# Antibody Fv variants against a predicted acetyltransferase from Kytococcus

Target, a predicted Kytococcus acetyltransferase (possibly one domain of it): MSEVTIRSNPETSRYEALLDGEVVGLADYRLAGQTMEITHTETDAGHQGQGIAGQVVRTALDDARSKGLSVIPTCPYVENWISEHPDYQDLLAEKR

Starting Fv: VH: EVQLVESGGGLVQPGRSLRLSCAASGFNFDYGNMHWVRQAPGKGLEWVSGINGILGRTDYADSVKGRFTISRDNAKNSLYLQMNSLRAEDTALYYCAKDEFDDDDDNRYLAYWGQGTLVTVSS VL: DIQMTQSPSSLSASVGDRVTITCRASQSIGIALNWFQHKPGKAPKLLIYGASSLQSGVPSRFSGSGSGTDFTLTISSLQPEDFATYYCQQSYFYTPTTFGQGTKLEIK

All structures and binding outcomes here come from computation, not from experiment. Numbering is sequential along each chain, with H: and L: marking the binder's heavy and light chains and no prefix on target residues.

## H:F101Y + H:R108Y

Together, these two CDR-H3 mutations are predicted to be harmless, leaving the design about level with the start. H:F101 lies against the helical residues Y77, N80, W81 and E84. Tyrosine there trades N80 for H85 and adds a hydrogen bond to Y77. H:Y108 keeps the arginine's contact with N80, reaches Y77 and hydrogen-bonds to the W81 backbone.

More hydrogen bonds form elsewhere, but H:N52 loses its bond to E79, H:D103 leaves W81 and L:F93 leaves P76. Gains and losses appear to cancel, and the starting design remains the current lead.

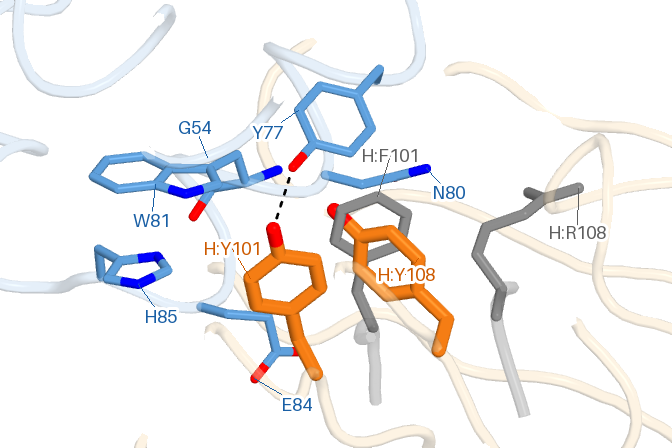
H:F101Y + H:R108Y beside Y77, N80, W81, E84 and H85, with old side chains in gray, new ones in orange and target residues in blue. Dashes in these pictures mark polar contacts in a single prediction; a bond that most other predictions lack is treated as absent in the text.

## H:I54H + H:D104T

This variant is far less likely to bind, by the model. In the current lead, H:I54 of CDR-H2 sits among P73, E79, I82, S83 and L92, while H:D104 of CDR-H3 touches G49 and hydrogen-bonds to the G51 backbone. The variant cannot be placed reliably on the target, so its contacts are unknown. A polar imidazole may suit the partly hydrophobic site around H:I54 poorly, but the effects of the two mutations cannot be separated. Neither is kept.

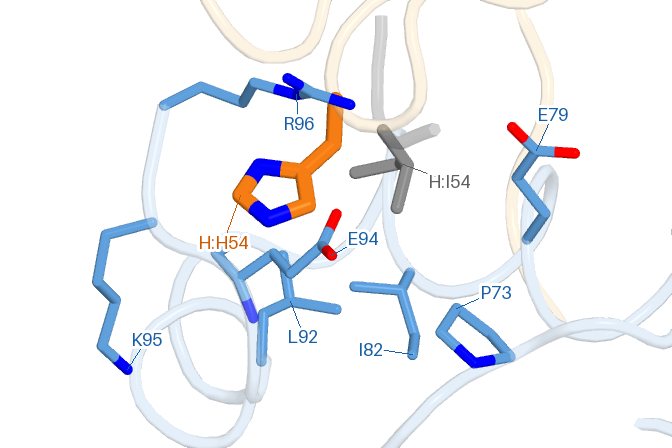
H:I54H laid onto the earlier design's pose, near P73, E79, I82 and L92.

## H:N52I

Isoleucine at this CDR-H2 position is predicted to be very harmful. H:N52 rests against E79 and hydrogen-bonds to it. Isoleucine is similar in size but has no side-chain donor, so it would plausibly deprive the carboxylate of a partner. No dependable binding geometry emerges to confirm this, and the asparagine stays.

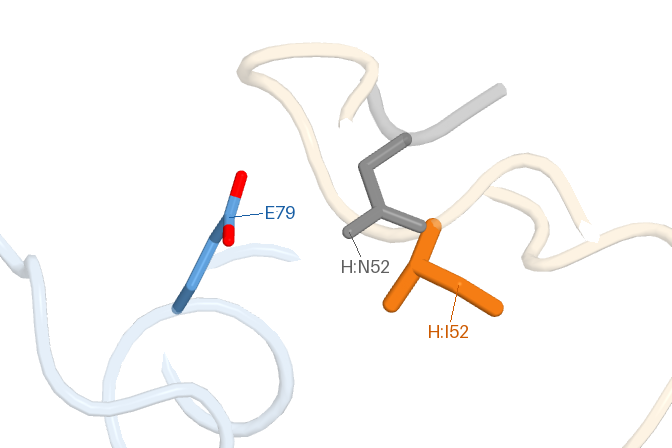
H:N52I next to target E79.

## H:F101Y

On its own, H:F101Y makes the design much less likely to bind, by the model. The phenylalanine covers Y77, N80, W81 and E84, and adding just a hydroxyl leaves the placement of the Fv uncertain. The same mutation is tolerated alongside H:R108Y, which suggests that the surrounding loop determines whether the hydroxyl can be accommodated. The current lead is unchanged.

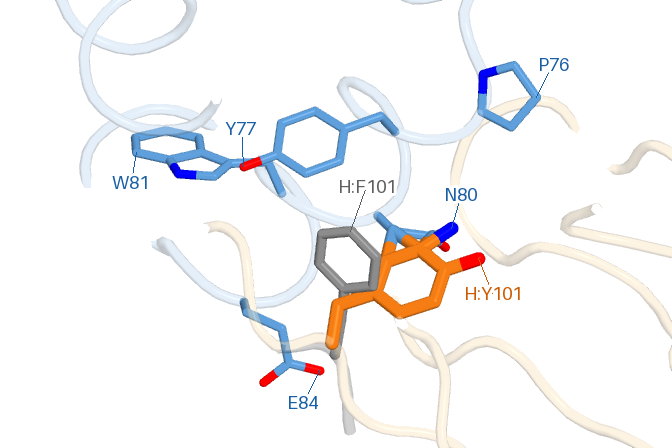
H:F101Y with P76, Y77, N80, W81 and E84.

## H:N33Y

This CDR-H1 mutation is predicted to be strongly harmful. H:N33 makes a hydrogen bond to N80, whereas the tyrosine variant yields no trustworthy complex. A likely explanation is that the large ring cannot reproduce a short amide's hydrogen bond and crowds the target helix. The mutation is dropped.

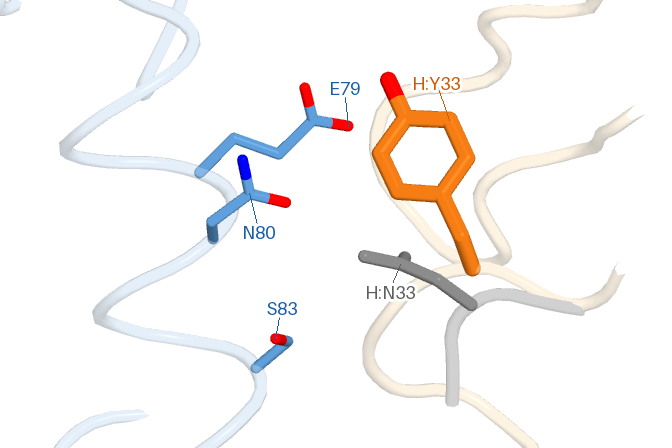
H:N33Y superimposed on the earlier design's pose, with E79, N80 and S83.

## H:D104Y

With tyrosine at H:104, the design is more likely to bind, by the model. The aspartate touches G49 and bonds to the G51 backbone. The tyrosine instead lies along Q50 and G51, and its main chain hydrogen-bonds to the main chain of both. Glycine-rich loops expose their backbone, which may make this one a good surface for a flat ring.

Elsewhere, H:D106 gains a hydrogen bond to Y77, while H:I54 loses P73 and L:Y94 loses P76. This variant becomes the current lead.

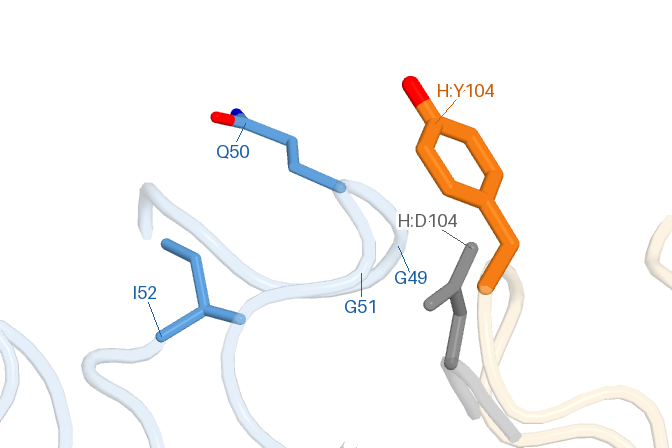
H:D104Y alongside G49, Q50, G51 and I52.

## H:L55V

Shortening this CDR-H2 leucine to valine is predicted to be very harmful. H:L55 both contacts E79 and offers it a backbone hydrogen bond, and valine retains the contact without the bond. Branching close to the main chain may shift the loop enough to misalign that backbone group. Leucine is retained.

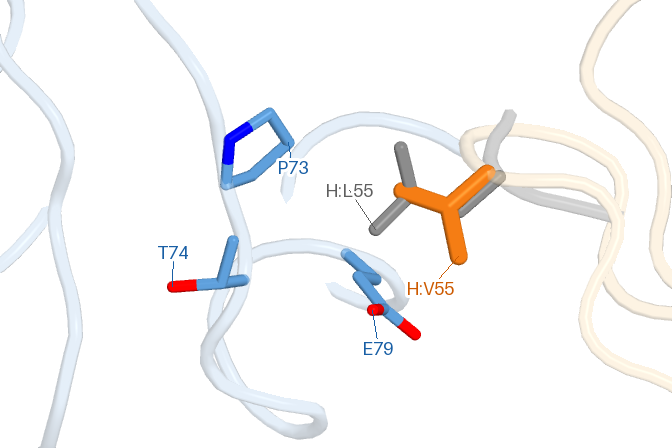
H:L55V near P73, T74 and E79.

## H:F101E

By the model, glutamate at H:101 leaves the Fv far less likely to bind. In the current lead the phenylalanine meets Y77, N80 and W81, but the variant settles into no reliable arrangement. Glutamate removes the aromatic surface and puts a negative charge near E84, and either could account for the result. It is not carried forward.

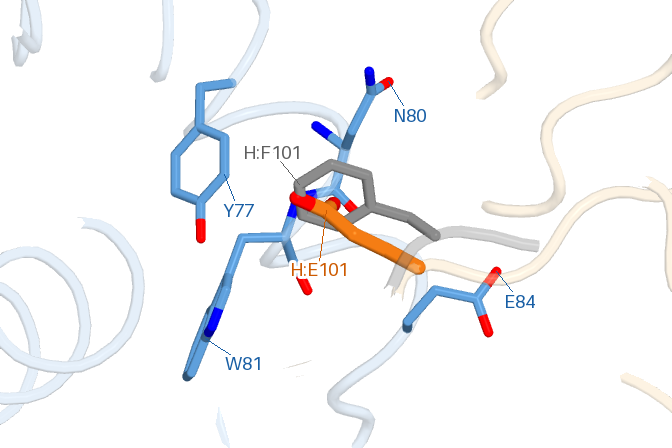
H:F101E with Y77, N80, W81 and E84.

## L:F93H

This CDR-L3 mutation is predicted to be very helpful. L:F93 leans on Y77 in the current lead, whereas the histidine has no consistent contact with the target. The heavy chain adjusts: H:I54 and H:L55 regain P73, and H:F101 adds a backbone hydrogen bond to E84. H:Y104 loses its main-chain bond with G51, and H:D106 its bond to Y77.

Contacts at the mutated position do not explain the gain, though removing the phenyl ring may let the heavy chain seat better. The variant takes over as the current lead, carrying H:D104Y + L:F93H.

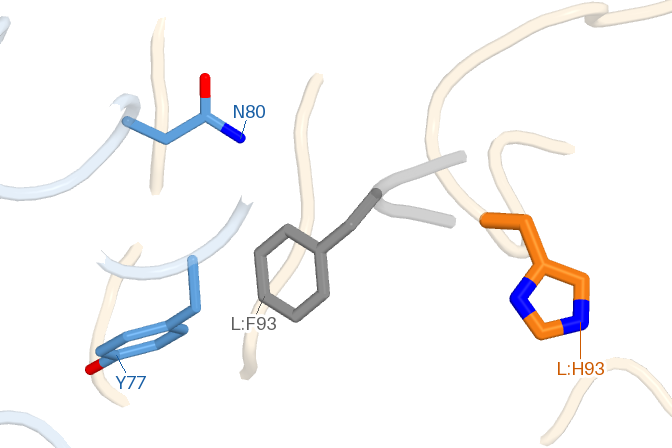
L:F93H with target Y77 and N80.

## H:Y31L

Leucine at this CDR-H1 position makes the design less likely to bind, by the model. H:Y31 spans Q89 and L92, while leucine reaches only Q89. The longer, broader ring seems necessary to cover both, so hydrophobic character alone is probably not enough. Tyrosine stays.

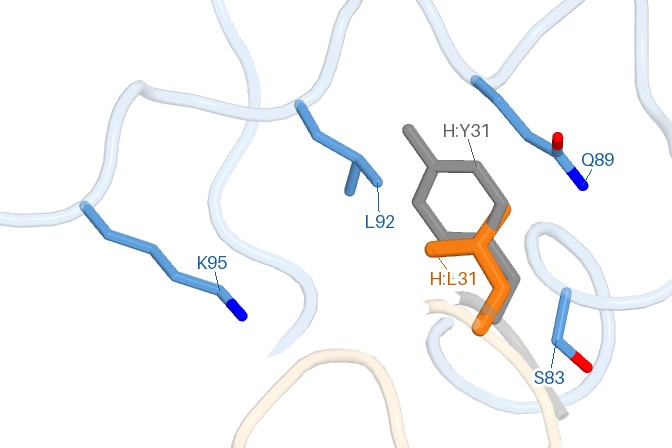
H:Y31L near S83, Q89, L92 and K95.

## H:I54V + H:D105L

This pair is predicted to be helpful. Although one carbon smaller, H:V54 keeps the isoleucine's partners P73, E79, I82, S83 and L92. In CDR-H3, H:D105 only grazes G49, and the leucine replacing it makes no lasting contact. Elsewhere, H:Y31 picks up R96 and H:R108 settles against N80.

Valine may fit more comfortably, or removing a charge from a very acidic loop may help, but neither mutation is tested alone. Both enter the current lead.

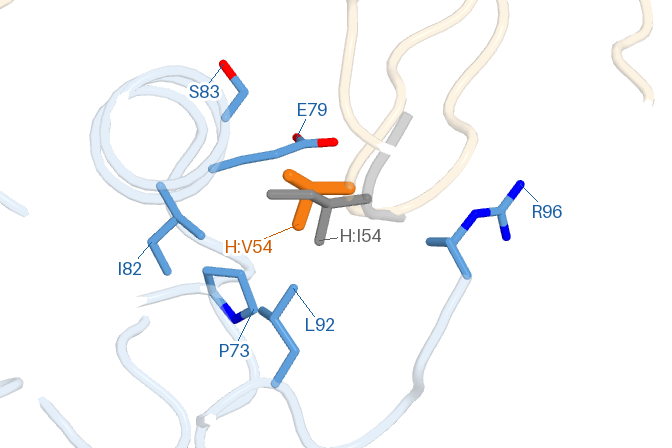
H:I54V among P73, E79, I82, S83, L92 and R96.

## H:R108S

The serine variant is much less likely to bind, by the model. H:R108 lies against N80 and hydrogen-bonds to it, while serine keeps no stable hold on the target. The Fv also shifts, with H:Y31 losing R96 and H:F101 no longer packing against E84. A long side chain at H:108 therefore seems to brace the wider interface, and arginine is kept.

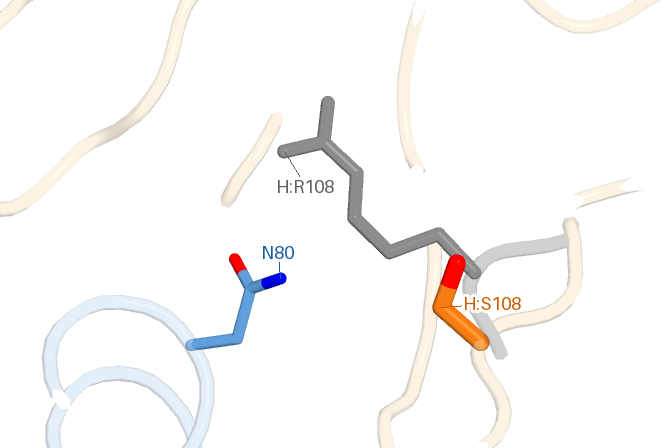
H:R108S with target N80.

## H:V54F

Phenylalanine at H:54 is predicted to be strongly harmful. It keeps valine's contacts with P73 and L92 and adds K95, but gives up the helical residues E79, I82 and S83. H:Y31 also loses R96, and H:L55 loses P73. The ring appears too large for the space beside the helix and is probably displaced toward the target's C-terminal segment. Valine remains.

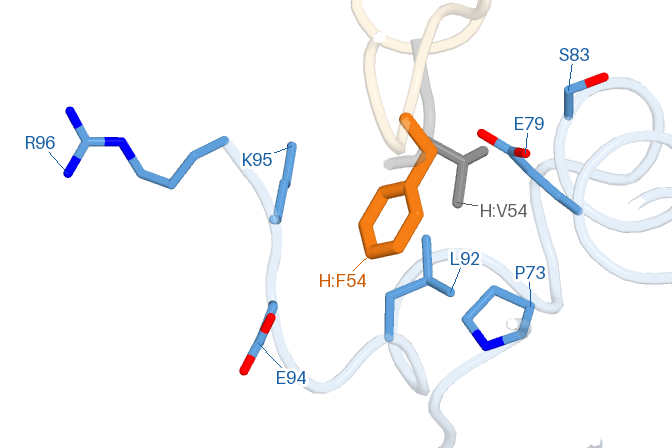
H:V54F with P73, E79, S83, L92 and K95.

## H:F101V + H:Y104H

Changing both CDR-H3 aromatics makes the design far less likely to bind, by the model. In the current lead, H:F101 covers Y77, N80, W81 and E84, and H:Y104 lies over G49, Q50 and G51 with a hydrogen bond to the G49 backbone. The variant's modelled complex is too uncertain to read contacts from. Smaller side chains may cover both patches poorly, but the loss cannot be assigned to either mutation. The pair is discarded.

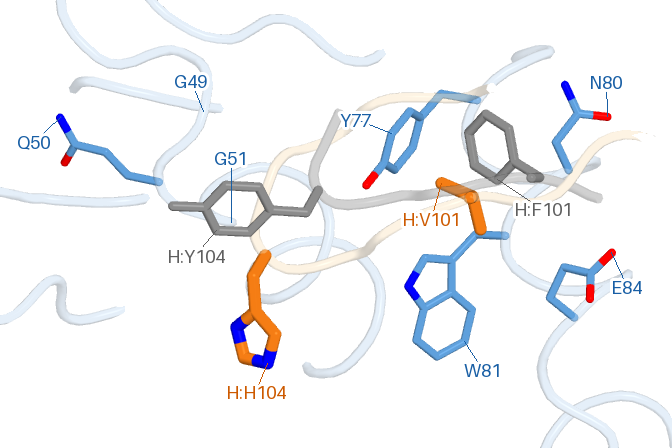
H:F101V + H:Y104H with G49, Q50, G51, Y77, N80, W81 and E84.

## H:V54W + H:R108K

This combination is predicted to be very harmful. Like phenylalanine, tryptophan at H:54 loses E79, I82 and S83, and it lies against I72, P73, L92 and A93. H:K108 preserves the hydrogen bond to N80 but not the arginine's packing. H:Y31 exchanges R96 for S83, and H:L55 loses P73.

H:D99 no longer sits close to the like-charged E84, yet that does not rescue the variant. Excess bulk at H:54 would fit the H:V54F result, though the lysine may also contribute. The current lead stands.

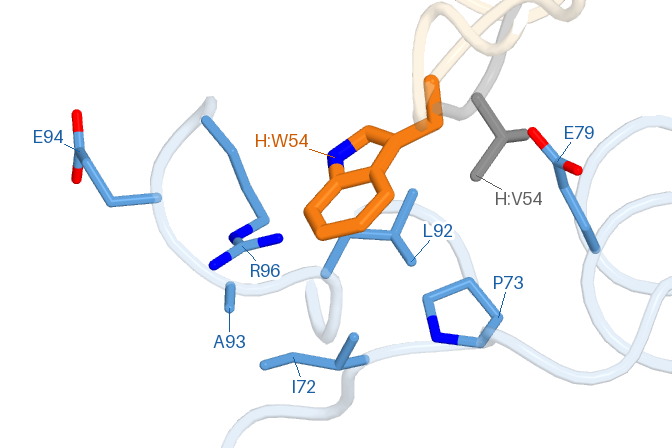
H:V54W near I72, P73, E79, L92 and A93.

## H:I54V + H:D104Y + H:D105L + L:F93H

The best design overall carries these four mutations and is far more likely to bind than the start, by the model. Its interface is predicted with confidence.

Final Fv: VH: EVQLVESGGGLVQPGRSLRLSCAASGFNFDYGNMHWVRQAPGKGLEWVSGINGVLGRTDYADSVKGRFTISRDNAKNSLYLQMNSLRAEDTALYYCAKDEFDDYLDNRYLAYWGQGTLVTVSS VL: DIQMTQSPSSLSASVGDRVTITCRASQSIGIALNWFQHKPGKAPKLLIYGASSLQSGVPSRFSGSGSGTDFTLTISSLQPEDFATYYCQQSYHYTPTTFGQGTKLEIK

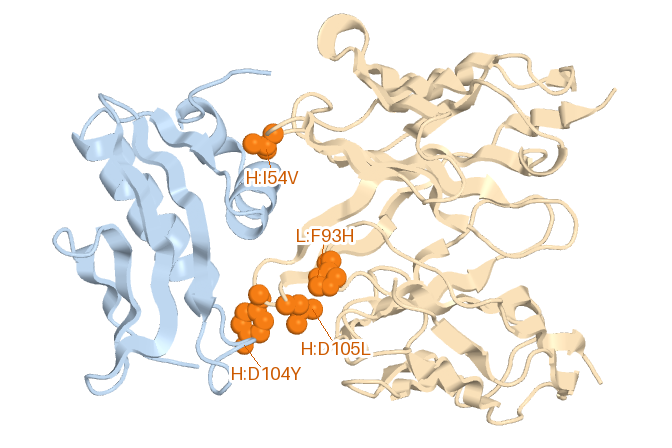
The whole final complex, with the target in pale blue, the binder in pale orange and side chains that differ from the start as orange spheres.

## What the predictions favor against this target

The heavy chain carries the modelled interface, mostly on the helix from P76 to E84. Around E79 and N80, the predictions favor well-placed polar groups. E79 takes hydrogen bonds from H:N52 and the H:L55 backbone, plus a salt bridge from H:R57. N80 pairs with H:N33 and with H:R108, where a side chain large enough to pack against it is preferred.

Aromatic rings are favored at three sites: phenylalanine at H:101 against Y77 and W81, tyrosine at H:104 on the G49 to G51 loop, and tyrosine at H:31 across Q89, L92 and R96. H:54 does best with a compact aliphatic residue that reaches I82 as well as L92. At the periphery, histidine is preferred to phenylalanine at L:93, despite having no steady contact.

The predictions argue against large rings at H:54 or H:33, isoleucine at H:52, valine at H:55, leucine at H:31 and a short side chain at H:108. They also disfavor replacing H:F101, where even tyrosine is tolerated only in the variant that also carries H:R108Y.